Student: A leucine on a target loop lies against two of the binder's helices. What protein is this?

Tutor: It is the beta subunit of an aromatic-ring-hydroxylating dioxygenase from Paraburkholderia unamae, facing an 85-residue minibinder. All structures and outcomes here come from computed predictions, with nothing measured.

Student: The target sequence is: MNVTDHLGGDLGEAIVFIWKEAELLDRKRYEAWAALWTEEGIYVVPTDAEATDFTRTLNYAFDDARMRKMRLARMTSGAAISADSAAATVRTVSRFTLGAVQDDSFEVDAAQIVTAYKRESYTTFIANVTYRLCRRDGALKLERKIVRLINAADSLDALGFLL

The starting binder is: MEKVDKDEVIEIAIKLIYYADKSDGEDEEEEKKIEELYDELAEMLKIMIKEGLYPKTAKKILIHILLNLDKEQSSEFRELKEEIR

A model of the two together, with the target as the first chain:
Amino acid sequence: MNVTDHLGGDLGEAIVFIWKEAELLDRKRYEAWAALWTEEGIYVVPTDAEATDFTRTLNYAFDDARMRKMRLARMTSGAAISADSAAATVRTVSRFTLGAVQDDSFEVDAAQIVTAYKRESYTTFIANVTYRLCRRDGALKLERKIVRLINAADSLDALGFLL
Amino acid sequence: MEKVDKDEVIEIAIKLIYYADKSDGEDEEEEKKIEELYDELAEMLKIMIKEGLYPKTAKKILIHILLNLDKEQSSEFRELKEEIR
Repeated sequence: MNVTDHLGGDLGEAIVFIWKEAELLDRKRYEAWAALWTEEGIYVVPTDAEATDFTRTLNYAFDDARMRKMRLARMTSGAAISADSAAATVRTVSRFTLGAVQDDSFEVDAAQIVTAYKRESYTTFIANVTYRLCRRDGALKLERKIVRLINAADSLDALGFLL
Repeated sequence: MEKVDKDEVIEIAIKLIYYADKSDGEDEEEEKKIEELYDELAEMLKIMIKEGLYPKTAKKILIHILLNLDKEQSSEFRELKEEIR
């Protein structure tokens, strides 16, 4: 019996998908992470937790497919140059709530805690995350991920990892 | 006398990232526009930092730039961020 059958329904399948997405990021499996997205998928980390129009506000990230690819390239080229410049991360994603539902897509809200360890220091990033998932050929794909840091209005140091 | 309009500086920052992301570096007019946006943004941020205008906005803009431009494109902004500390 797989986890999706045990949890049941769209929400159960989404939870398994989201936990896989989280594991890929912590394991730095960036090619596999990129493959989770639709071509139209949008990755957003706003500087204003209340923002709804990301084209007219500042964002820590507002990436279409091309920008996601460029961001991954910058992250991996920095890690390749430095012996161990990238932070080690562990994240938890929980408190899943089914949000808006459409014919071929739906949203899931969740809580995310990322702990990053670099240069003998731990830093924690705490966010409310909204995932928009859709089905392509029967499989879930990521159409939008919005990471709303609870301290989004504060300054954020440069990150060597994705939220 | 209002040296920097808060909404204008935000718009310039958003435009700079948009054009820099879409450019392949081969259109001379696009590259000139990117350079003009870069120079204008840097000047407005210098004024904001020197005069203490909109300090939270200046920090947000600098973070926005530094996370979304390459190191080569953002060196002046990196220096400005160090000045805010």

Tutor: That leucine is L58. Let names like this mean target residues unless stated otherwise, with binder residues going by position.

Student: The first round makes M to S at position 1, L to N at 67 and D to S at 70. The methionine has no steady contact, the leucine packs on Y60 and A158, and the aspartate salt-bridges R74.

Tutor: Predicted binding is essentially unchanged, so the start remains the current lead. The asparagine keeps that packing and hydrogen-bonds to L159's backbone, perhaps offsetting the lost salt bridge.

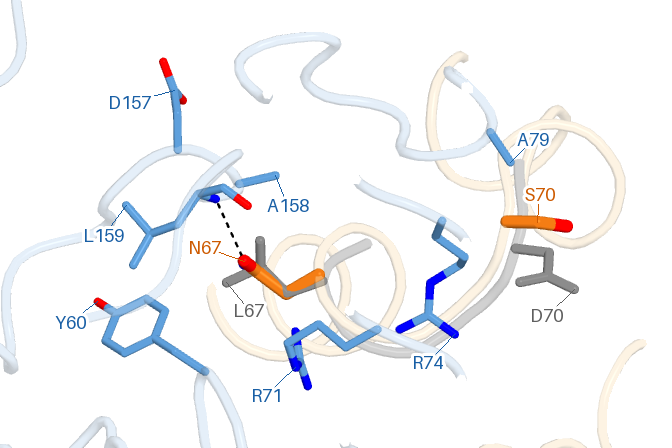
Positions 67 (L to N) and 70 (D to S) near target Y60, R74 and L159, with old side chains gray, new ones orange and target residues blue. These views use one predicted model apiece and draw its polar contacts as dashes; the text follows the consensus of the predictions, so the two can differ.

Student: What about D to E at position 39 and L to Y at 62, both lacking steady contacts, with L to N at 67 again?

Tutor: The predicted gain is large, and this becomes the current lead. The tyrosine packs on L156, the asparagine again bonds to L159's backbone, and the glutamate stays off the interface. Better coverage of that loop probably helps, even though position 70 loses its salt bridge.

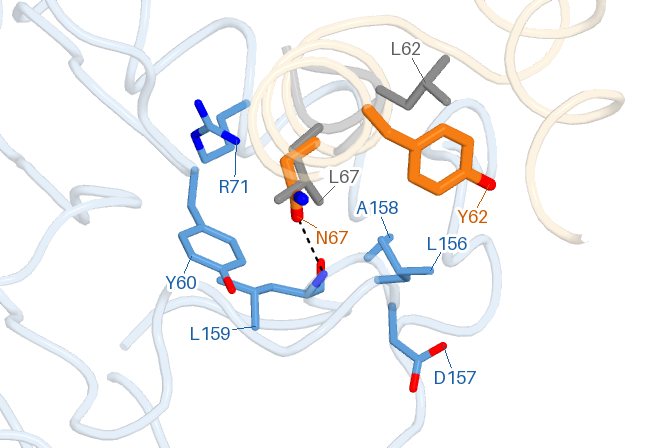
Positions 62 (L to Y) and 67 (L to N) with target L156 and L159.

Student: Next come D to L at position 70, now resting on A79, and K to N at 71, which bonds to the G78 and A79 backbone and touches A80 and I81.

Tutor: Predicted binding is sharply reduced. The leucine only grazes M70, the asparagine finds no steady partner, and the binder shifts, losing packing on L156. The old pair may have steadied the pose.

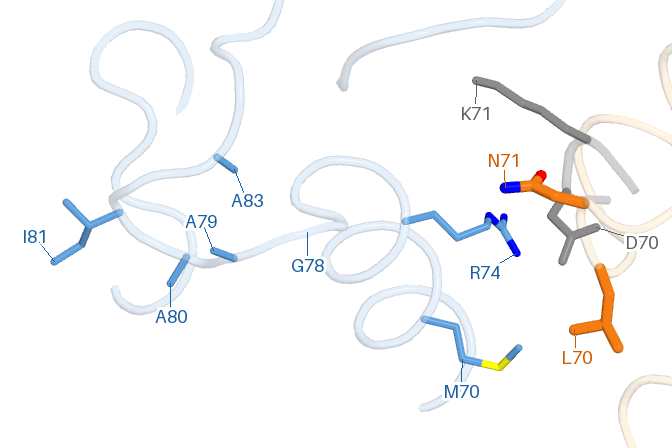
Positions 70 (D to L) and 71 (K to N) near target M70, G78 and A79.

Student: And L to Y at position 66, with L to I at 69? The former contacts I81, D157 and A158; the latter brushes R74 and I81.

Tutor: This is predicted to bind far worse, with no reliable placement. Tyrosine may be too bulky there, though either mutation could be responsible.

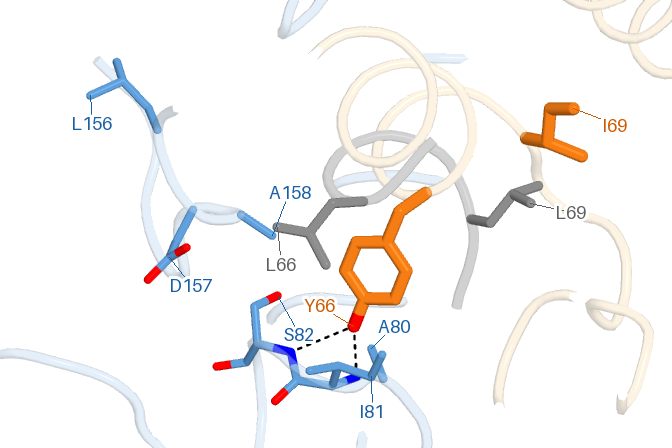
Positions 66 (L to Y) and 69 (L to I) near target I81, D157 and A158.

Student: What of H to Q at position 64 and R to G at 78? The histidine lies on L58 and bonds to N59's backbone; the arginine touches I81.

Tutor: A large predicted loss follows, and the pose becomes uncertain. Glutamine may not replace the ring's packing, and glycine could loosen the fourth helix.

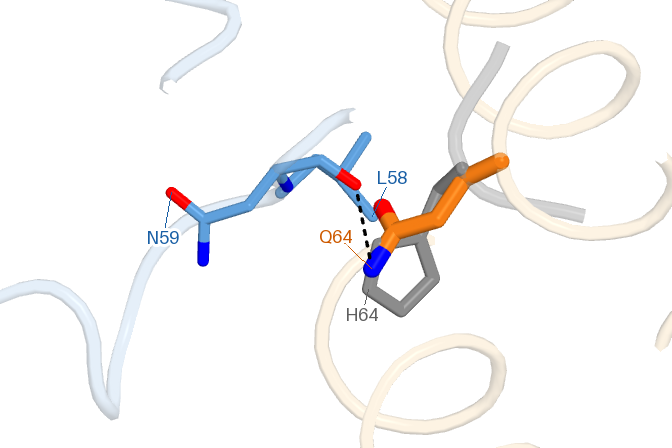
Position 64 (H to Q) beside target L58 and N59.

Student: Now I to G at position 63, which touches T47, Y60 and S155, and L to A at 66, which meets I81, D157 and A158?

Tutor: Predicted binding is improved, and both mutations carry forward. The small residues make little contact themselves, but tyrosine 62 switches from L156 to packing and hydrogen bonding with D157, while asparagine 67 adds a bond to L156's backbone. Removing bulk seemingly lets the loop settle against those neighbours.

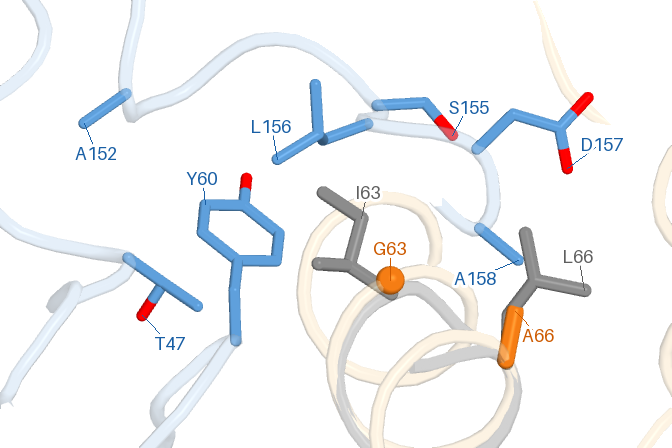
Positions 63 (I to G) and 66 (L to A) near target Y60, L156 and D157.

Student: Take K to D at position 60, Y to L at 62 and N to S at 67. The lysine touches T47 and A153, the tyrosine holds D157, and the asparagine bonds to the backbone of L156, D157 and L159.

Tutor: That is predicted to bind worse. The aspartate gains a hydrogen bond to S155, but leucine hardly reaches D157, and serine keeps only L159 of those backbone partners. The looser grip on the loop probably outweighs the new bond.

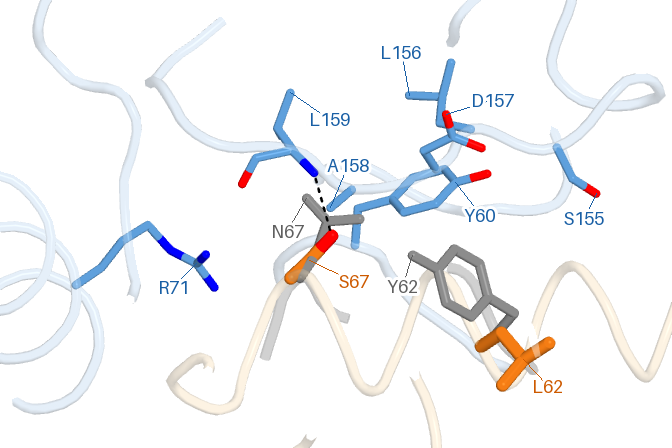
Positions 62 (Y to L) and 67 (N to S) with target L156, D157 and L159.

Student: How about I to Q at position 61, Y to W at 62 and N to I at 68? The isoleucine skims L58, the tyrosine bonds to D157, and the asparagine bonds to R71 and the N59 and Y60 backbone.

Tutor: Predicted binding is greatly reduced, and no trustworthy pose emerges. Isoleucine's side chain cannot hydrogen-bond and tryptophan lacks the hydroxyl, so both are suspects.

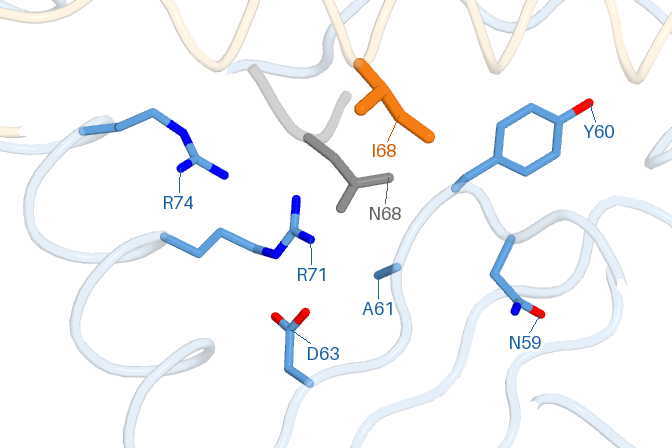
Position 68 (N to I), overlaid on the earlier pose, near target N59, Y60 and R71.

Student: And K to R at position 59, which lies on S155, with I to V at 61, skimming L58?

Tutor: Predicted binding is about the same, so the current lead stays. Both conservative replacements keep the old contacts.

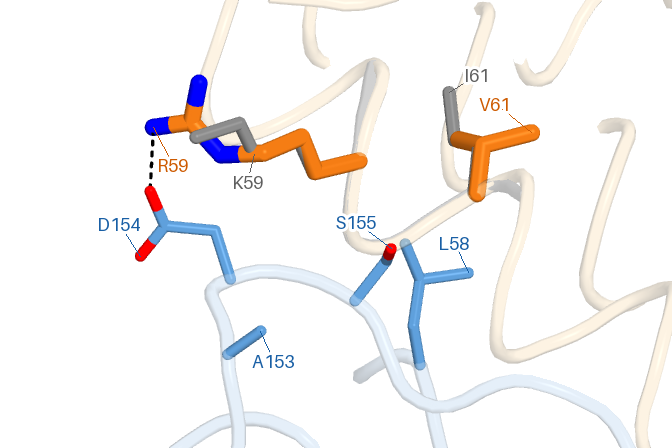
Positions 59 (K to R) and 61 (I to V) near target S155 and L58.

Student: What happens with Y to F at position 62 and N to D at 68, given their bonds to D157 and to N59, Y60 and R71?

Tutor: The predicted loss is large, with no dependable pose. Shapes scarcely change, but both side chains lose their hydrogen-bond donors, which suggests that packing alone is insufficient.

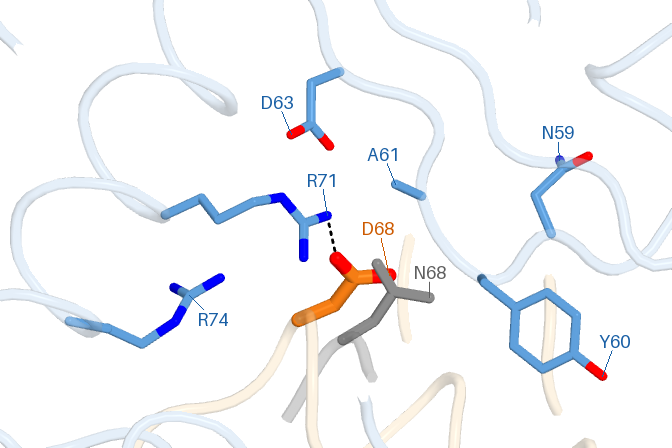
Position 68 (N to D) near target N59, Y60 and R71.

Student: Consider K to L at position 22, which grazes R66, and Y to L at 62, the partner of D157.

Tutor: It is predicted to bind much worse. Leucine 22 still grazes R66, but leucine 62 has no steady contact, and asparagine 67 loses its bond to D157's backbone. That points toward the missing tyrosine, without isolating it.

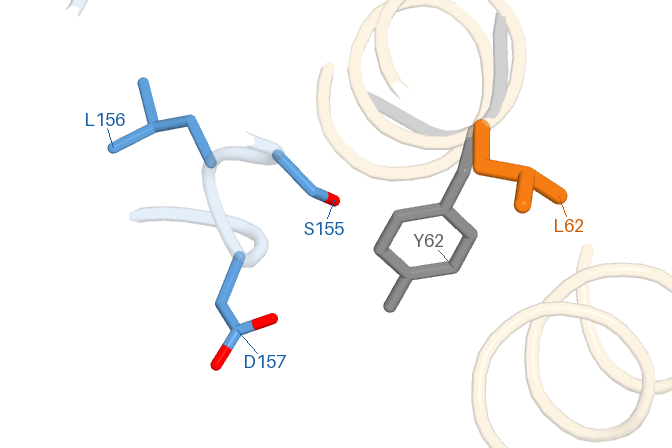
Position 62 (Y to L) near target D157.

Student: Next are Y to K at position 62, N to Q at 68 and K to R at 81. Tyrosine and lysine both hold D157, the lysine by a salt bridge, while the asparagine bonds to N59, Y60 and R71.

Tutor: Predicted binding is heavily reduced, and the placement is doubtful. Charge near D157 evidently isn't enough, and glutamine may be too long for the asparagine's bonds.

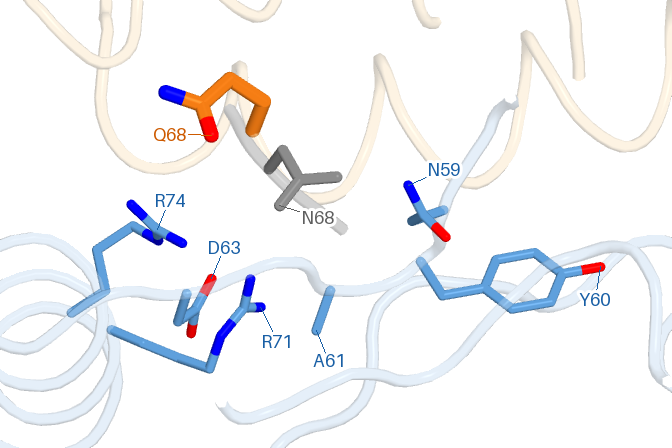
Position 68 (N to Q), overlaid on the earlier pose, near target N59, Y60 and R71.

Student: What about I to D at position 14, which packs on R56 and T57, and K to P at 81, bridging to D157?

Tutor: They bring a large predicted loss. Aspartate merely brushes L58, and proline makes no steady contact. Losing both hydrophobic packing and the salt bridge probably explains it, and proline may distort its helix.

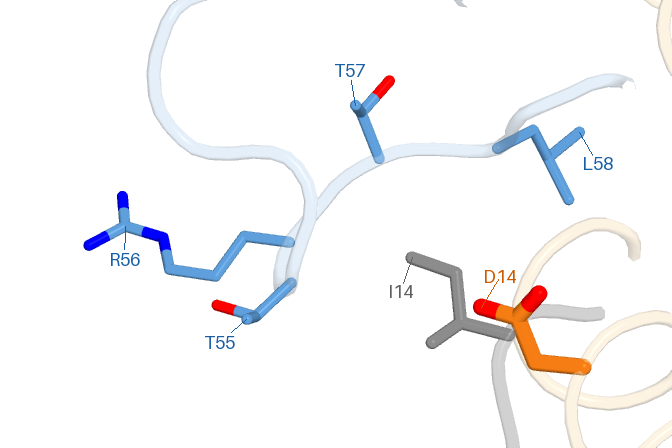
Position 14 (I to D) near target R56, T57 and L58.

Student: And I to L at position 10, which rests on L58, with I to A at 14, against R56 and T57?

Tutor: The design is predicted to bind far worse. Leucine still covers L58, whereas alanine loses contact, so position 14 probably needs a larger hydrophobic side chain.

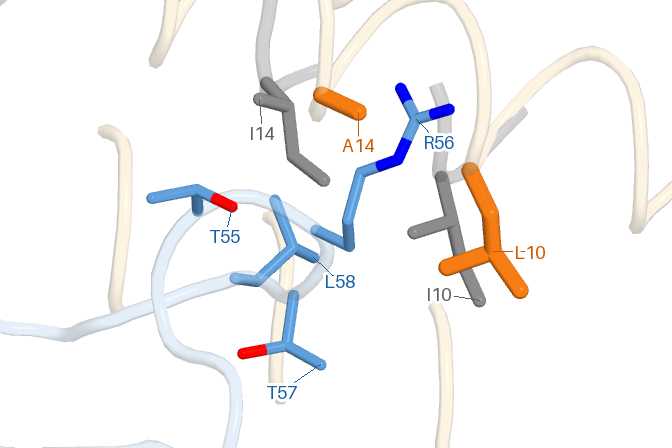
Positions 10 (I to L) and 14 (I to A) near target R56, T57 and L58.

Student: Now D to S at position 21 and A to V at 66? The aspartate touches M67 and bonds through its backbone to R66; the alanine just reaches A158.

Tutor: This gives a predicted gain and becomes the current lead. Serine keeps those contacts, position 23 adds a backbone bond to R66, and valine packs on D157 and A158. Snugger filling may help, as may removing a negative charge near D64.

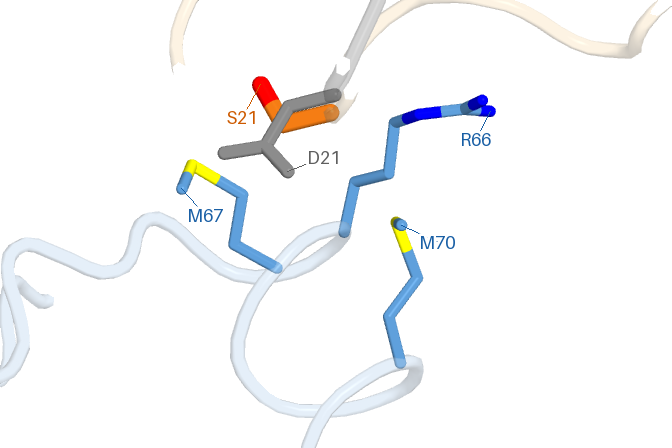
Position 21 (D to S) beside target R66 and M67.

Student: What about I to D at position 10, on L58, and V to I at 66, on D157 and A158?

Tutor: Predicted binding is reduced. Aspartate largely lets go of L58. Isoleucine keeps the valine's contacts, but tyrosine 62 loses its packing on D157 and asparagine 67 its bond to that backbone, possibly through crowding.

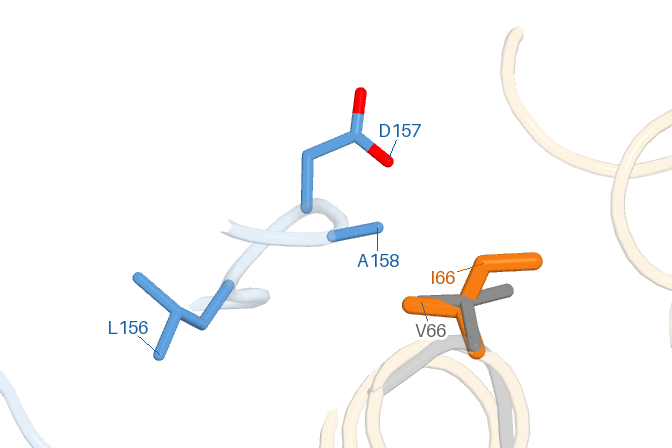
Position 66 (V to I) near target D157 and A158.

Student: Which design is best overall?

Tutor: The one from round 15, predicted to bind far better than the start, with a confidently modelled interface. It carries the binder mutations D to S at position 21, D to E at 39, L to Y at 62, I to G at 63, L to V at 66 and L to N at 67: MEKVDKDEVIEIAIKLIYYASKSDGEDEEEEKKIEELYEELAEMLKIMIKEGLYPKTAKKIYGHIVNNLDKEQSSEFRELKEEIR

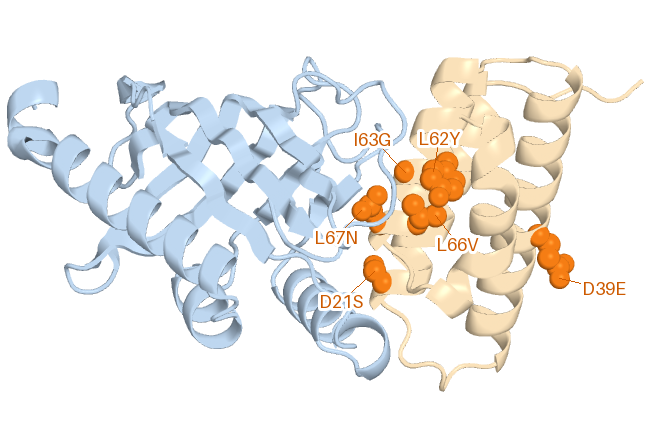
The final complex, with the target pale blue, the binder pale orange and side chains that differ from the start as orange spheres.

Student: So what does this target want?

Tutor: Every round combines mutations, so individual roles are inferred. On the target loop from L156 to L159, the predictions favor the binder's Y62 and K81 holding D157, its N67 bonding to the backbone, and little bulk at 63 and 66, where glycine and valine fit. On the loop from R56 to N59, they favor hydrophobic side chains at 10 and 14, plus the binder's H64. The binder's N68 ties the target's N59 and Y60 backbone to R71, while positions 59 and 61 tolerate conservative changes. They disfavor aspartate at 10 or 14, alanine at 14, an aromatic ring at 66, replacing 70 and 71 together, and giving up the hydrogen bonds at 62 and 68.